Antibody variants against archaemetzincin

The binder covers a stretch of archaemetzincin made up of a short strand, the loops around it and parts of the neighboring helices, one of them bearing histidines. The binder is an antibody Fv whose long third heavy-chain loop, CDR-H3, lies along the strand. All structures and binding effects here are computed, and none has been tested by experiment.

Target sequence: MGNNLALIATFGVDDFTGTTLSEAVDVLKEKFHLKGEYFGNFSPPLLNARDGQFYADAMLFHLTKIKPPSAVAILGITPYDIYSDGLNFVFGVASPHYRAAVVSYARLLTPDRELFISRVRKEVTHEMGHVFGLEHCTTPGCVMNFSNSLYEVDLKSENFCDRCRKKLEETLRGLGVI

Starting design: VH: QVQLQESGPGLVKPSETLSLTCTVSGGSISSSSGSWGWIRQPPGKGLEWIGSILFGRTTFYNPSLKSRVTISVDTSKNQFSLKMNSMTAADTAVYYCARLPSPLGWPSGGSYNNFKQYWGQGTLVTVSS VL: QSALTQPPSVSGAPGQRVAISCTGSSANGGDLNTVHWYQQLPRTAPKLLIYGNVKRPSGVPDRFSGSQSGTSASLVITGLQPEDEADYFCQSSDHSLGSRVFGTGTKVTVL

Numbering runs sequentially along each chain and follows no antibody scheme. Binder residues are marked heavy or light, and all others belong to the target. Each variant is made from, and compared with, the best design so far.

1. Problem: Does predicted binding get worse or better with heavy S to P at position 33 and W to Y at position 106? Solution: Worse, most likely. Heavy P33 rests on N48 as the serine does. Heavy Y106 keeps the backbone pairing with A94 and adds a hydrogen bond to the H136 backbone, but its smaller ring loses P96 and L134. Heavy P107 also loses a hydrogen bond to H136, and heavy S108 loses bonds to E123 and E127. The loop may sit less well in this combination, though neither mutation can be blamed alone. Both are dropped.

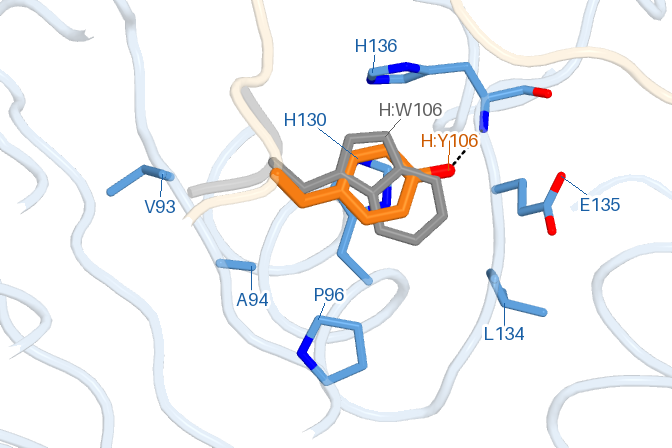
Heavy W to Y at position 106 near P96, H130 and H136, with the old side chain gray, the new one orange and target residues blue. Here and below, any dashes link polar atoms that lie close in one sampled model; only those that persist from model to model count as bonds in the text.

2. Problem: The claim is that heavy N to D at position 114 gives a better predicted binder. Agree or disagree? Solution: Disagree; it comes out about equal. Neither residue makes lasting contact with the target, so the added charge presumably has little to act on. The asparagine stays.

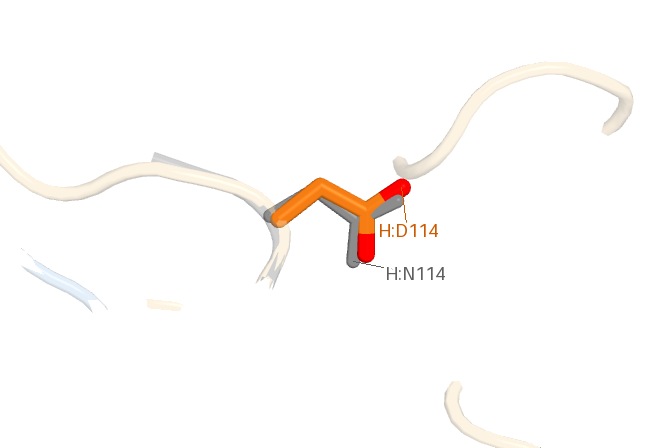
Heavy N to D at position 114, with no target residue close enough to draw.

3. Problem: Is there any binding benefit from heavy Y to F at position 112? Solution: No benefit and no harm is predicted. Without its hydroxyl, the ring still lies against L87 but leaves F146. Elsewhere, heavy S108 gains hydrogen bonds to F91 and H126, while heavy L104 loses contact with D57. The hydroxyl appears dispensable, but the tyrosine stays.

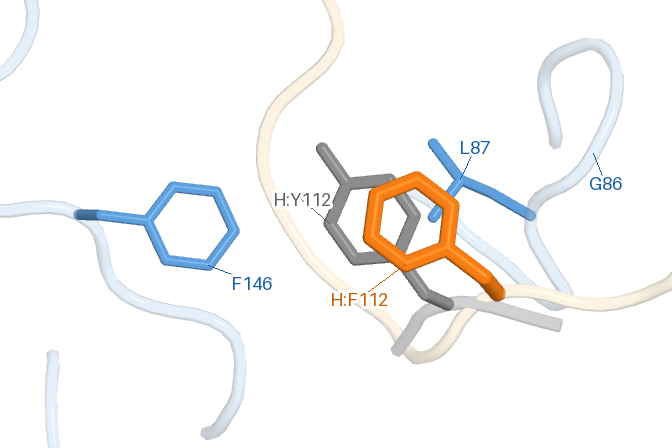
Heavy Y to F at position 112, with G86, L87 and F146.

4. Problem: Tell me if heavy F to N at position 115 compromises binding. Solution: Yes, severely, in the prediction. The phenylalanine lies against D85 and G86, and with asparagine the model finds no reliable placement for the binder. A broad ring probably covers this part of the target loop, and perhaps braces CDR-H3, as a small polar amide cannot. The mutation is dropped.

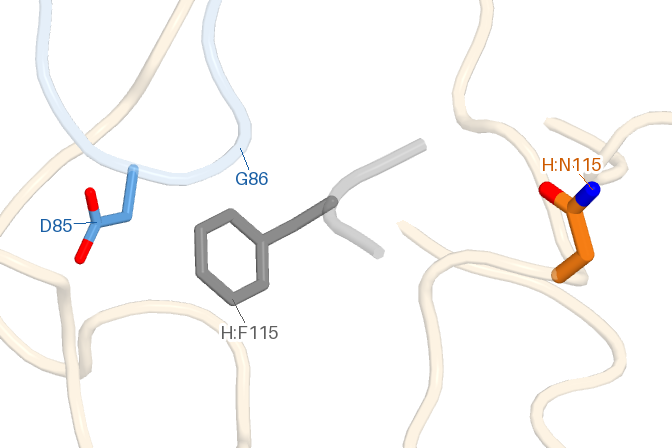
Heavy F to N at position 115, laid onto the earlier design's pose beside D85 and G86.

5. Problem: Four heavy mutations come together: R to E at position 57, W to Y at 106, P to V at 107 and N to T at 113. Do they improve binding, or are they a liability? Solution: Neither; the set is predicted to be neutral. Heavy E57 turns a like-charge encounter with K65 into a salt bridge. Heavy Y106 loses L134 and H136, while heavy V107 reaches V93 but gives up a hydrogen bond to H136. Heavy T113 hydrogen-bonds to the L87 backbone in place of N88. Gains and losses may cancel, and nothing is carried forward.

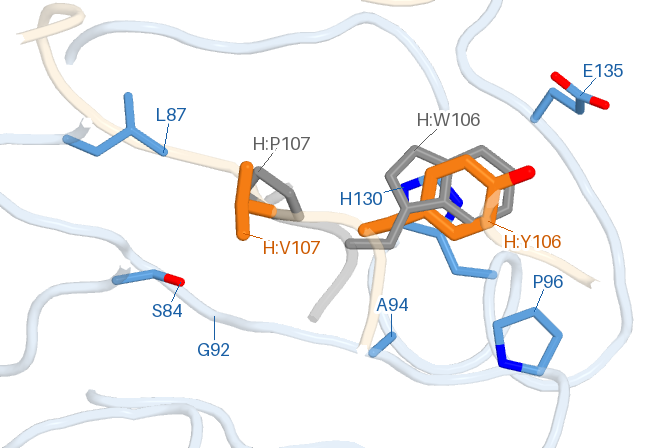
Heavy W to Y at position 106 and P to V at 107, among L87, A94, P96 and H130.

6. Problem: Determine whether binding rises after heavy G to T at position 109 and F to M at 115. Solution: No, predicted binding falls steeply, and the complex cannot be modeled with confidence. Heavy G109 pairs with the F91 backbone, where a branched side chain may not fit. Methionine also removes the ring that covers D85 and G86. Either could be responsible, and both are dropped.

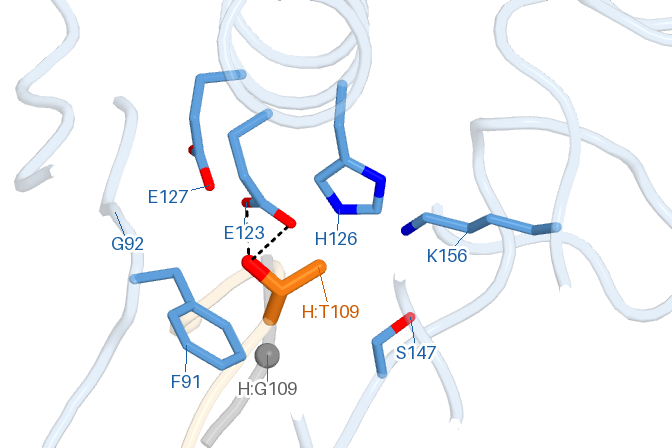
Heavy G to T at position 109, with F91, H126, E127 and S147.

7. Problem: Does binding get worse or better with heavy S to P at position 33, T to I at 58, W to Y at 106 and N to T at 113? Solution: Better, most likely. Heavy I58, in CDR-H2, touches Y98 as well as F61, and a larger nonpolar side chain plausibly suits these aromatics. Heavy Y106 loses P96 and L134 but now hydrogen-bonds to E135 and H136. Heavy T113 bonds to the L87 backbone, and heavy P33 stays on N48. The difference from variant 1 lies at heavy 58 and 113, though neither is tested alone. All four mutations are carried forward.

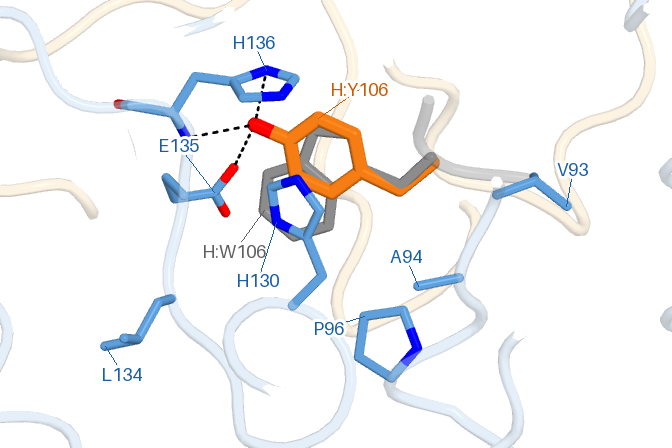
Heavy W to Y at position 106, with A94, H130, E135 and H136.

8. Problem: The claim is that heavy F to W at position 60, Y to F at 106, G to N at 110 and S to G at 111 give a better predicted binder. Agree or disagree? Solution: Disagree; it is predicted to bind far worse, with no dependable pose. Phenylalanine at heavy 106 lacks the hydroxyl available to E135 and H136. Heavy G110 skims N88, F89 and S147, so asparagine may crowd them. Tryptophan adds bulk beside Y98, and glycine may loosen the backbone that pairs with N88. The causes cannot be separated, and all four are dropped.

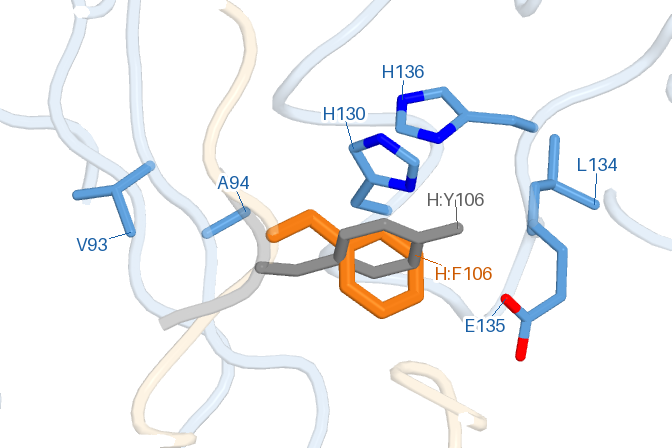
Heavy Y to F at position 106, with H130, E135 and H136.

9. Problem: Is there any binding benefit from heavy Y to H at position 106 and F to R at 115? Solution: None. The pair is a major predicted liability and leaves the binder's placement uncertain. Histidine may be too short to reproduce the tyrosine's bonds to E135 and H136. Arginine might seem a good partner for D85, but it replaces a ring whose loss is costly by itself in variant 4. Neither is kept.

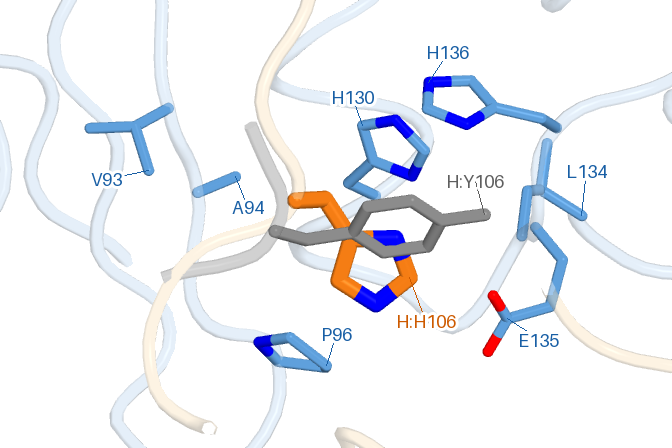
Heavy Y to H at position 106, with H130, E135 and H136.

10. Problem: Tell me if heavy S to T at position 32, P to N at 101, L to W at 104 and G to V at 105 compromise binding. Solution: Yes, predicted binding is badly compromised. Heavy 32 and 101 still only brush N48 and D85, respectively. Heavy W104 keeps L60, F61 and Y98 and adds T64 and S95. Heavy V105 meets V93 but lacks the glycine's backbone bond to D57, and heavy Y106 loses its hydrogen bonds to H136. The extra bulk may displace the loop, although the contacts do not fully explain so large a drop. The set is discarded.

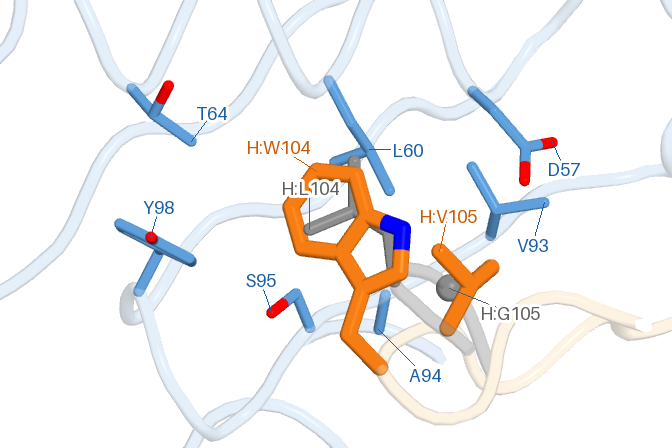
Heavy L to W at position 104 and G to V at 105, among D57, L60, V93 and Y98.

11. Problem: Take heavy F to Q at position 55, G to L at 110 and Y to K at 112, with light S to R at 96. Do they improve binding, or are they a liability? Solution: They are a severe predicted liability, and no convincing complex emerges. Heavy F55 sits among L47, Y55, D57, A58 and F61, a largely nonpolar patch that glutamine probably suits poorly. Leucine may crowd the glycine's place, lysine removes a ring from L87 and F146, and arginine brings bulk and charge near P96 and H97. No single culprit is established, and none is kept.

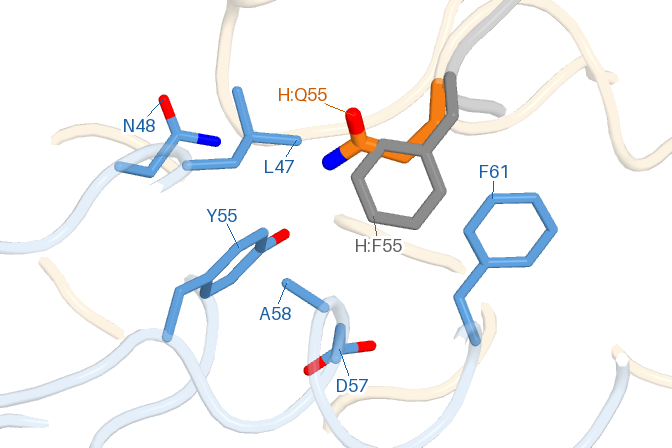
Heavy F to Q at position 55, laid onto the earlier design's pose near L47, Y55 and F61.

12. Problem: Determine whether binding rises after light S to N at position 96 and R to T at 100. Solution: Yes, it is predicted to rise. In CDR-L3, light S96 only grazes P96 and H97, whereas the longer asparagine reaches G133 and hydrogen-bonds to its backbone. Light 100 has no lasting target contact before or after. Heavy P33 and G34 gain contact with Y55, while heavy Y106 and light N33 lose hydrogen bonds to E135. The new bond to G133 is a plausible contributor, but it is not isolated. Both mutations are carried forward.

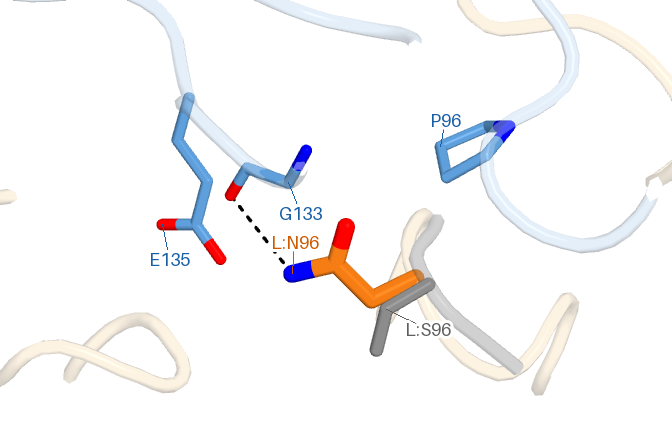
Light S to N at position 96, with P96, G133 and E135.

13. Problem: Does binding get worse or better with heavy S to D at position 111? Solution: Most likely neither. Both residues hydrogen-bond to N88 through their own backbone, which probably explains why the swap matters little. The serine stays.

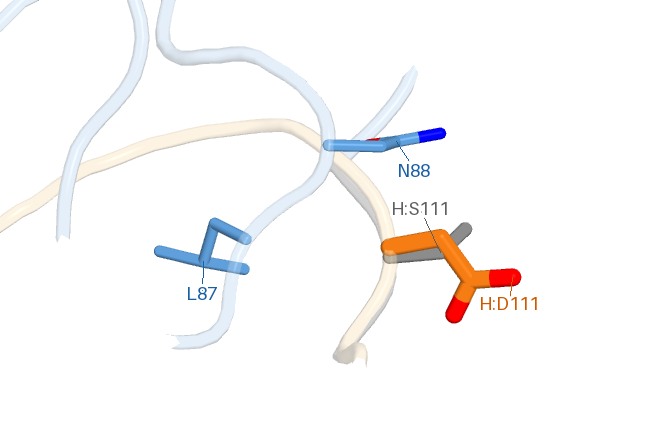
Heavy S to D at position 111, beside L87 and N88.

14. Problem: The claim is that heavy S to P at position 102 and G to S at 105, with light H to K at 95 and N to T at 96, give a better predicted binder. Agree or disagree? Solution: Disagree; predicted binding is far worse, and the model cannot settle on a pose. Heavy S102 hydrogen-bonds to D57 and D85, and proline has neither a hydroxyl nor a backbone NH to offer. Heavy G105 lies near L60, V93 and A94, perhaps with no room to grow. Threonine may fall short of G133, and lysine replaces a histidine that scarcely meets P96. The blame cannot be divided, and all four are dropped.

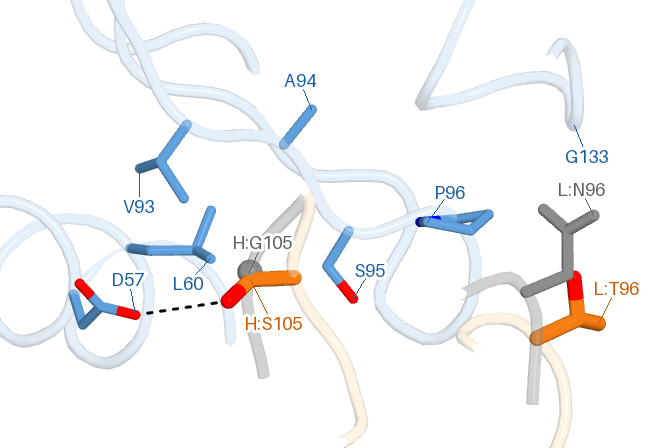
Light N to T at position 96 and heavy G to S at 105, with D57, V93, P96 and G133.

15. Problem: Is there any binding benefit from heavy R to E at position 57? Solution: Yes, a predicted benefit. The arginine makes only glancing contact with F61, whereas glutamate lies against that ring and forms a salt bridge with K65. Complementary charge is the likely reason. The same bridge appears in neutral variant 5, where the accompanying mutations may mask its value. Here the mutation stands alone, and it is carried forward.

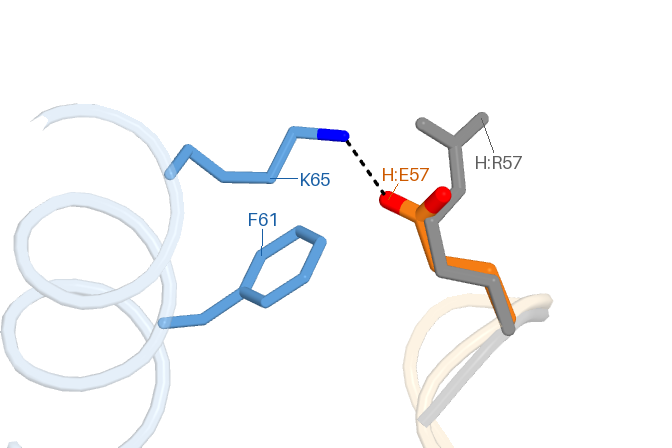
Heavy R to E at position 57, with F61 and K65.

16. Problem: Tell me if heavy G to M at position 34 and light N to F at 96 compromise binding. Solution: Yes, predicted binding is compromised. The backbone of heavy G34 hydrogen-bonds to Y55 and D85, while methionine holds no lasting contact there. Light F96 still touches P96 and gains a backbone bond to H97, but loses G133. Heavy S102 and Y106 also lose bonds to D85 and H136, respectively. The larger side chains may disrupt these polar contacts, and both mutations are dropped.

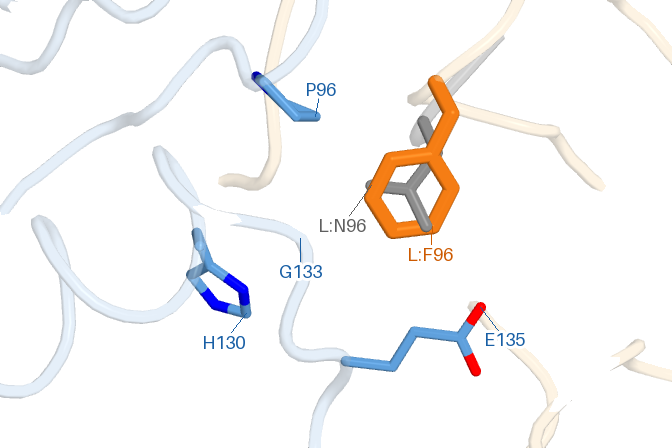
Light N to F at position 96, with P96, H130, G133 and E135.

The best design overall is variant 15, which has a confidently modeled interface and is predicted to bind far better than the start. It carries heavy P33, E57, I58, Y106 and T113, with light N96 and T100.

Final design: VH: QVQLQESGPGLVKPSETLSLTCTVSGGSISSSPGSWGWIRQPPGKGLEWIGSILFGEITFYNPSLKSRVTISVDTSKNQFSLKMNSMTAADTAVYYCARLPSPLGYPSGGSYTNFKQYWGQGTLVTVSS VL: QSALTQPPSVSGAPGQRVAISCTGSSANGGDLNTVHWYQQLPRTAPKLLIYGNVKRPSGVPDRFSGSQSGTSASLVITGLQPEDEADYFCQSSDHNLGSTVFGTGTKVTVL

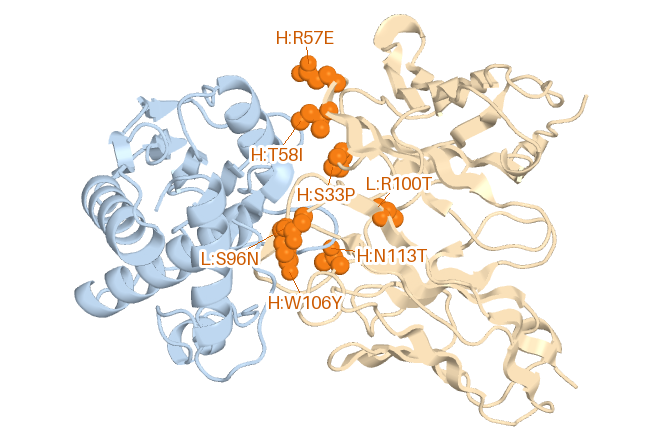
The whole final complex, with the target pale blue, the binder pale orange and side chains that differ from the start as orange spheres.

The predictions favor a CDR-H3 whose backbone pairs with the target from G86 to A94, with heavy S102 bonding to D57 and D85, and heavy S108 to H126 and E127. They favor phenylalanine at heavy 115 against D85 and an acidic residue at heavy 57 facing K65, each supported by a single mutation. Evidence from combinations points to nonpolar side chains at heavy 55, 58 and 104 around L60, F61 and Y98. It also points to asparagine at light 96 for the G133 backbone, and to tyrosine at heavy 106 beside H136, provided it has suitable accompanying mutations. Heavy 111, 112 and 114 tolerate the modest swaps tried.

The predictions argue against removing the ring at heavy 115 or facing K65 with a positive charge. They also discourage putting proline at heavy 102 or enlarging the glycines at heavy 34, 105, 109 and 110, although those changes are only ever tested alongside others.